# Mutations in a nanobody directed at the ATP synthase epsilon chain

Target, the ATP synthase epsilon chain from Pseudobdellovibrionaceae: MFKLNFATPDKKVVTDMELEEITLPAFSGELNVLPGHSPLMTTLEAGILKYRLKNGQTDKVAISWGYCQISTEAVNVLAETAVHADEIEVKVVEEHLKQFENKLATESLDEVDWEKTRHEIGRLKAEIDLVGENKKH

Starting binder, a 119-residue nanobody (VHH): QVKLEESGGGLVQAGRSLRLSCAASEHLDDFGLVGWFRQAPGKERESVAVIMVPFDITSYADSVKGRFTISRDNAKKTLYLQMNSLKPEDTAVYYCAADRLSSGYKISWGQGTQVTVSS

Structure prediction before any mutation:
């Protein structure tokens, strides 16, 4: 039995559900995981996490970054943030993205502020991408 | 920023045991992920054992399963790694890590403790 656990520090998104397929935004690119996948521990970057459970449920979630552990029995995902498309106010996200992109382009930032700004840009872009995917017909 | 300090490393014969400790400046239940990583000479840092705190799920690298046990004592702010049946390939610098997974924070690392396993 191959299971999915998916959480942020603040909430459990999926607990102990039987998994058919999950696609993760790993640092080296998109990672597709099916039952029987080799064991792996990796980091995730900003992007869209997609999964399909054996009960037929599917979902897409924008994450900011996180960790993924794959074993013979489970995929365990811990993300910093996780949002669904219906939680996203597109105009607000677009405004914030523009602000952070301008900050990166125009300000002299120290290493901490630079990393923080790039992190927020990645998160916001993932949210915009998620809304765009959900509008496909 | 959490401060992490490892102890318990050393030189040991293959087949023997060591217990590593990591003293933290904050309670470990305040983090999303805590764990032990290692780096052998000429290799990249790899996870050894981690706890995903929200699920209280432990995971181990395949190479250490059944031999190593991660545990924590939240009251003492201490993370442990019990390493049994040590092999020469376990030789590495072992790092304690804690990640809040919160905006504005990076993963925190200890300074590392050397473990050397002789045949």
């Amino acid at each position: 039995m191959f299971k999915l656990n998916f959480a942020t520090p603040d909430k459990k998104v999926v607990t102990d559900m039987e998994l058919e397929e999950i696609t993760l935004p790993a640092f080296s690119g998109e990672l597709n995981v099916l039952p029987g996948h080799s064991p792996l521990m990796t980091t995730l970057e900003a992007g869209i996490l997609k999964y399909r459970l054996k009960n037929g449920q599917t979902d897409k979630v924008a994450i900011s970054w996180g960790y993924c552990q794959i074993s013979t029995e489970a995929v365990n995902v811990l993300a910093e943030t996780a949002v669904h498309a219906d939680e996203i106010e597109v105009k607000v996200v677009e405004e914030h993205l523009k602000q952070f992109e301008n900050k990166l382009a125009t300000e002299s930032l120290d290493e901490v502020d630079w990393e923080k700004t790039r992190h927020e840009i990645g998160r916001l872009k993932a949210e915009i991408d998620l809304v765009g995917e959900n509008k496909k017909h | 920023q959490v401060k992490l300090e490892e102890s318990g490393g050393g030189l040991v014969q293959a087949g023997r045991s060591l217990r590593l400790s990591c003293a933290a400046s904050e309670h470990l239940d305040d983090f999303g992920l805590v764990g032990w990583f290692r780096q052998a000479p000429g290799k990249e840092r790899e996870s050894v054992a981690v706890i995903m705190v929200p699920f209280d799920i432990t995971s181990y690298a395949d190479s250490v399963k059944g031999r190593f046990t991660i545990s924590r004592d939240n009251a003492k702010k201490t993370l442990y790694l019990q390493m049994n049946s040590l092999k020469p390939e376990d030789t590495a610098v072992y790092y304690c890590a804690a990640d809040r997974l919160s905006s504005g924070y990076k993963i925190s690392w200890g300074q590392g403790t050397q473990v050397t396993v002789s045949s």

The site lay mainly on target strands bearing N5, A7, M41, Y67, Q69, N76 and L78, with loops contributing P9, P39, W65 and E80. At the start, the binder's CDR2 covered target N5, A7, N76 and L78, while CDR3 lay against target W65, Y67 and E80. Residues are numbered sequentially along each chain, not by an antibody scheme. All structures and binding outcomes were computed rather than measured.

## Round 1: P54->E

Introducing P54->E in CDR2 was predicted to lower binding sharply. The proline had rested against target L78, whereas the glutamate variant could not be placed reliably on the target. A charge beside this hydrophobic residue was probably unfavorable. The starting design remained the template, the best design so far.

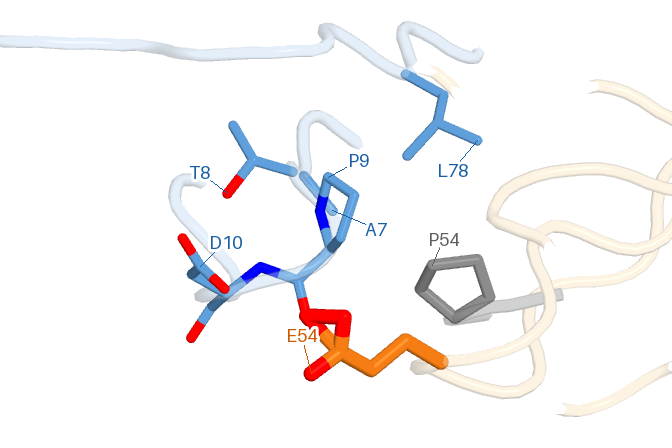
Binder P54->E, with the old side chain in gray, the new one in orange, and target A7, T8, P9, D10 and L78 in blue. Each close-up shows one of several predicted models, with close polar atoms joined by dashes; a bond that most other predictions lack is treated as absent in the text.

## Round 2: I57->A/L101->M/I107->F

Given I57->A/L101->M/I107->F, the binder was expected to bind better, and it became the template. In CDR2, I57 had packed against target N5 and N76, while A57 only grazed Q69 and N76. Nearby, binder F55 traded target K12 and T15 for N76, V77 and L78, perhaps using the vacated space.

In CDR3, M101 kept the leucine's contacts with target W65, Y67 and L78, adding A79 but losing P9 and E80. Binder residue 107 only brushed target Y67 in either form. No single mutation could be credited.

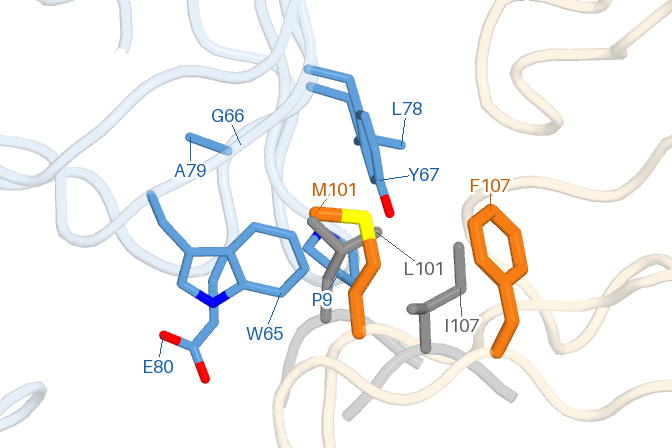
Binder L101->M/I107->F with target P9, W65, Y67, L78, A79 and E80.

## Round 3: G104->L

The G104->L change in CDR3 seemed to do little to predicted binding. Glycine had scarcely reached target W65, while leucine packed against target E115 and K116, outside the main site. Binder Y105 lost target H119, possibly offsetting the new packing. The template was retained.

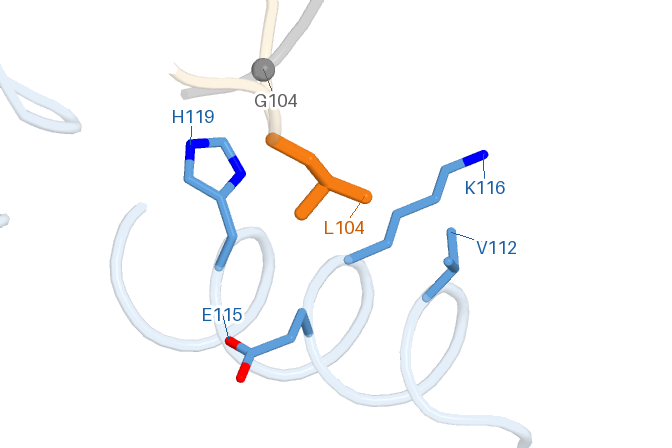
Binder G104->L with target V112, E115, K116 and H119.

## Round 4: D99->I

Introducing D99->I in CDR3 lowered predicted binding, and the mutation was dropped. Aspartate had formed a hydrogen bond with target Y67. Isoleucine instead packed against target W65 and Y67, and binder K106 gained a salt bridge to target E115. These gains apparently did not make up for removing the tyrosine's polar partner.

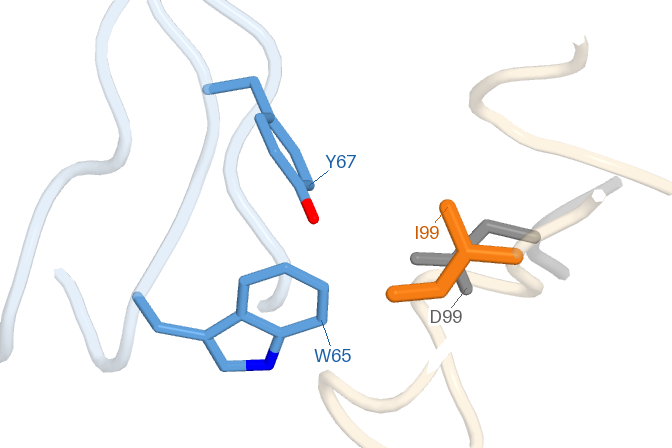
Binder D99->I with target W65 and Y67.

## Round 5: F55->V

With F55->V in CDR2, the binder was expected to bind worse. The phenylalanine had spanned target N5, F6 and A7 on one side and N76, V77 and L78 on the other. Valine reached only the first group, suggesting that a large side chain was needed to bridge the strands. The template kept F55.

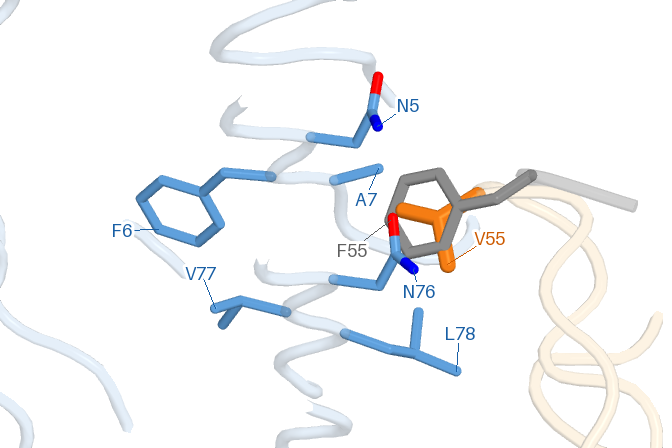
Binder F55->V with target N5, F6, A7, N76, V77 and L78.

## Round 6: P54->I

The P54->I change appeared neutral for modelled binding and was not carried forward. Isoleucine exchanged the proline's contact with target L78 for A7 and K12. Together with round 1, this suggested that the position tolerated another nonpolar residue much better than an acidic one.

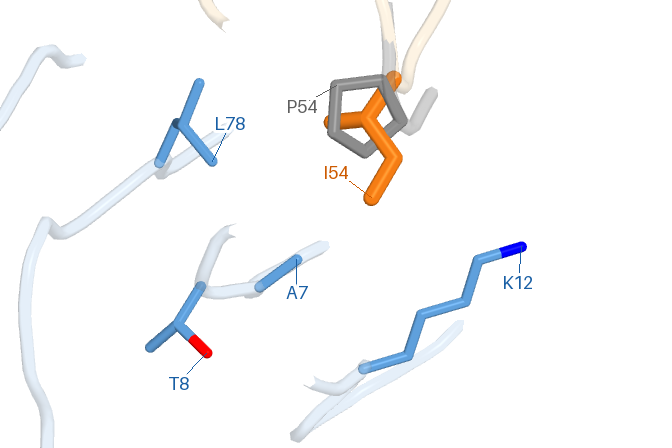
Binder P54->I with target A7, T8, K12 and L78.

## Round 7: D99->A/G104->N/Y105->E

Introducing D99->A/G104->N/Y105->E in CDR3 was predicted to lower binding. A99 lacked the hydrogen bond to target Y67, and E105 only skimmed target W65, where the tyrosine had packed against W65 and H119. N104 gained contact with target H119 and a backbone hydrogen bond to E80. The losses may have outweighed these gains, although the individual effects were not separated. The template was unchanged.

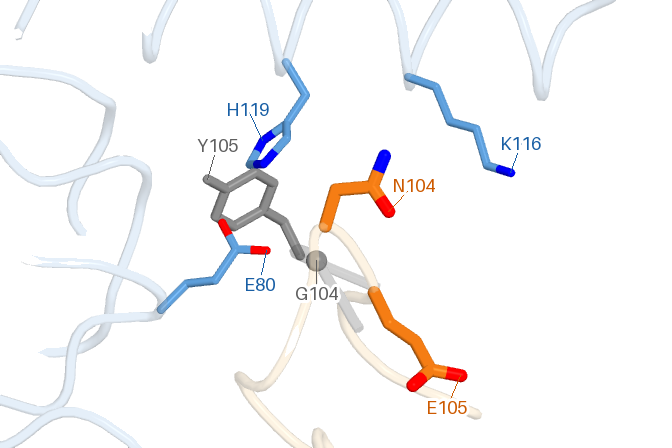
Binder G104->N/Y105->E with target E80, K116 and H119, the old binder overlaid on the new pose.

## Round 8: P54->I/A57->Y/Y105->N

Given P54->I/A57->Y/Y105->N, the binder was expected to bind far worse, and the set was discarded. I54 again met target A7 and K12 instead of L78. Y57 packed against target Q69 and N76 and hydrogen-bonded to S71, but binder F55 lost target L78, and binder T58 lost its backbone hydrogen bond to target Q69. N105, unlike the tyrosine, made no lasting contact. Since P54->I alone had been neutral, crowding at 57, lost aromatic packing at 105, or their combination offered likelier explanations.

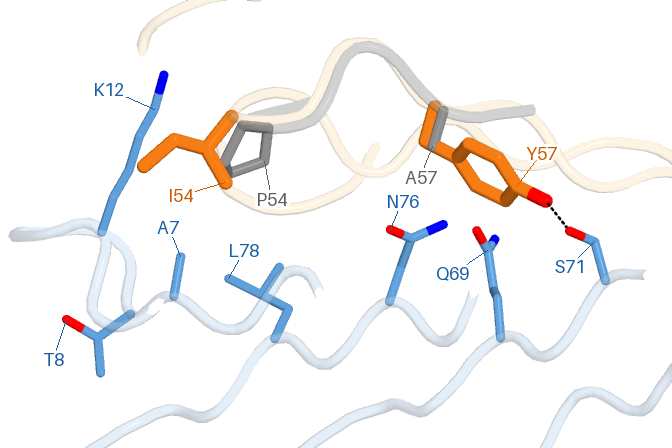
Binder P54->I/A57->Y with target A7, K12, Q69, S71, N76 and L78.

## Round 9: D99->G

The D99->G change seemed to hurt predicted binding severely, so the template stood. No dependable pose emerged from which to read contacts. Glycine removed the side chain that had hydrogen-bonded to target Y67 and may also have loosened CDR3.

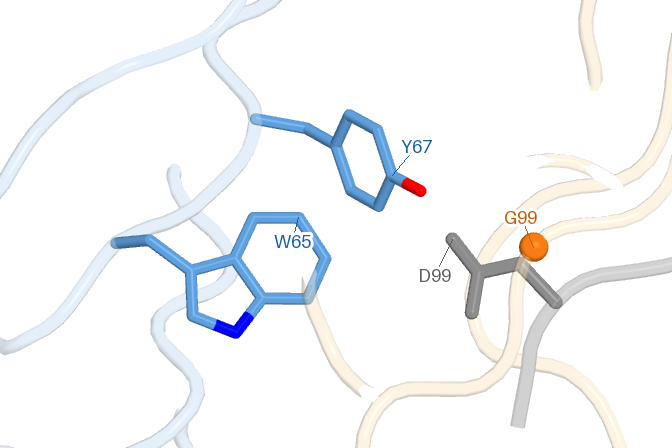
Binder D99->G with target W65 and Y67.

## Round 10: D99->N

Introducing D99->N raised predicted binding, and this variant became the template. Asparagine preserved the hydrogen bond to target Y67, while binder M52 gained target M41 and binder M101 gained target E80. A neutral amide of similar size may have satisfied the tyrosine without placing a negative charge in the vicinity of target E80.

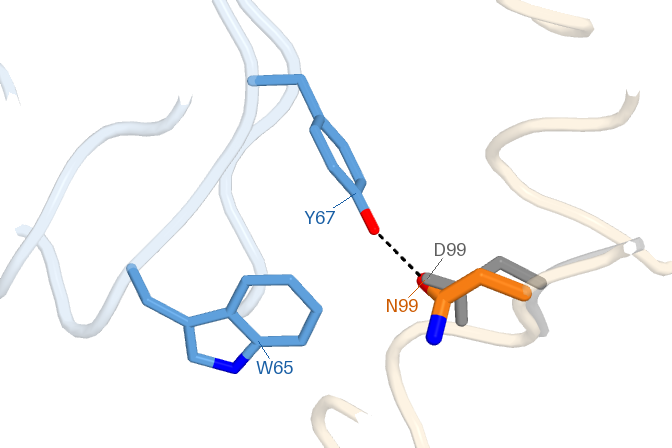
Binder D99->N with target W65 and Y67.

## Round 11: F55->I

With F55->I, the binder was expected to bind worse. Isoleucine retained the ring's target partners except F6, but the pose shifted, breaking the hydrogen bonds from binder T58 to target Q69 and from binder N99 to target Y67. As with valine, a branched aliphatic side chain seemed a poor substitute for the flat ring. F55 was retained.

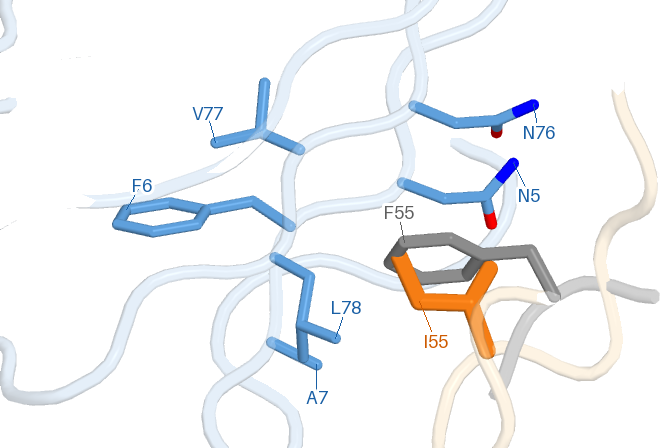
Binder F55->I with target N5, F6, A7, N76, V77 and L78.

## Round 12: N99->D/M101->L/F107->I

The N99->D/M101->L/F107->I change, restoring the starting CDR3, appeared to hurt computed binding and was not kept. D99 still hydrogen-bonded to target Y67, and residue 107 remained marginal. L101 held target W65, Y67, L78 and E80 but lacked the methionine's contacts with P9 and A79. Reversing round 10 could itself explain a decline, leaving the roles of binder positions 101 and 107 unresolved.

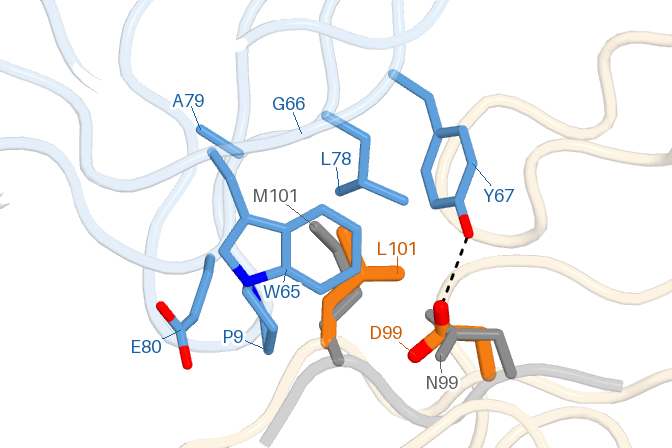
Binder N99->D/M101->L with target P9, W65, Y67, L78, A79 and E80.

## Round 13: T58->I

Introducing T58->I in CDR2 left predicted binding about the same. Both residues hydrogen-bonded to target Q69 through the backbone, which probably explained why the side chain mattered little. The template kept T58.

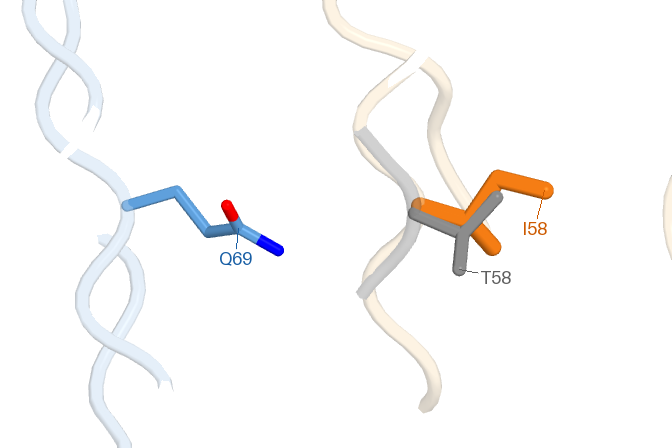
Binder T58->I with target Q69.

## Round 14: M52->T

Given M52->T in CDR2, the binder was expected to bind far worse. Methionine had lain centrally against target M41, Y67, Q69, N76 and L78, while the variant found no well-defined placement. Short, polar threonine was probably unable to fill this space. The template was unchanged.

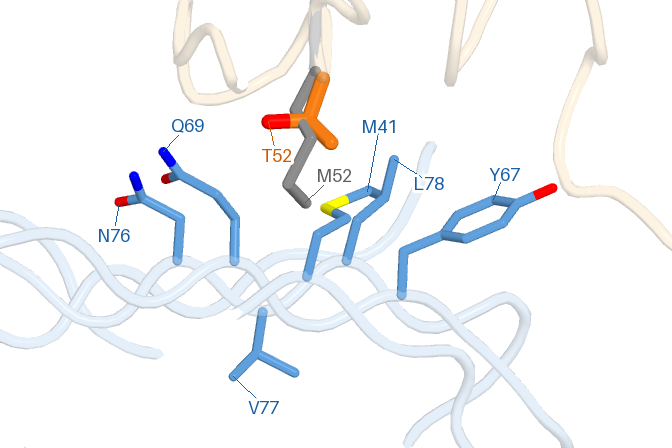
Binder M52->T with target M41, Y67, Q69, N76 and L78, the variant overlaid on the earlier design's pose.

## Round 15: M52->L

The M52->L change seemed to help predicted binding and was carried forward. Leucine kept target Y67, N76 and L78 but gave up M41 and Q69, and binder F55 lost target F6. The contacts therefore did not explain the gain. Leucine may have supplied the hydrophobic bulk that threonine lacked, with less flexibility than methionine.

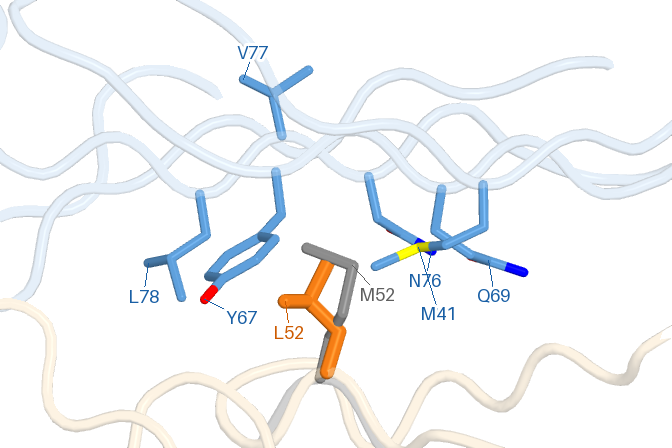
Binder M52->L with target M41, Y67, Q69, N76 and L78.

## Final design and target preferences

The best design carried M52->L/I57->A/D99->N/L101->M/I107->F. It had a confidently modelled interface and was predicted to bind far better than the start.

Final sequence: QVKLEESGGGLVQAGRSLRLSCAASEHLDDFGLVGWFRQAPGKERESVAVILVPFDATSYADSVKGRFTISRDNAKKTLYLQMNSLKPEDTAVYYCAANRMSSGYKFSWGQGTQVTVSS

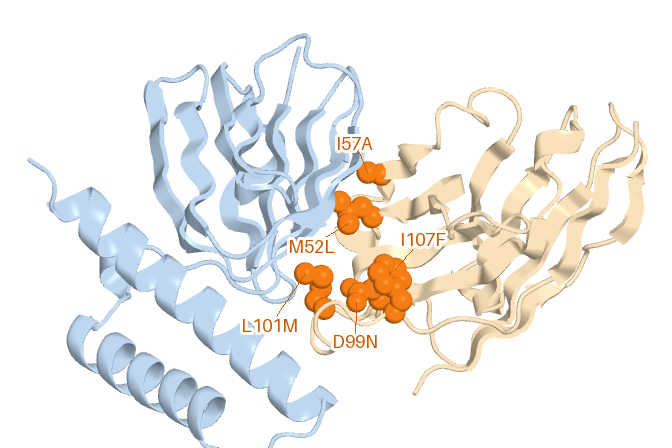
The final complex, with the target in pale blue, the binder in pale orange, and side chains that differ from the start as orange spheres.

The predictions favored hydrophobic coverage of the target strands around Y67, N76 and L78. In the binder's CDR2, this meant leucine at 52, a nonpolar residue at 54, and phenylalanine at 55 reaching across to target N5 and A7. In CDR3, they favored a neutral hydrogen-bonding side chain at 99, paired with target Y67.

The best design also placed binder M101 against target P9, W65, Y67 and L78 through E80, set aromatic Y105 against target T43, W65 and Y67, and kept binder position 57 small. None of these choices was tested alone, nor was the peripheral binder F107.

Larger hydrophobic residues at binder positions 58 and 104 brought no predicted benefit. The predictions argued against a short polar residue at binder position 52, a negative charge at 54, smaller branched side chains at 55, and replacements at 99 that gave up the hydrogen bond to target Y67.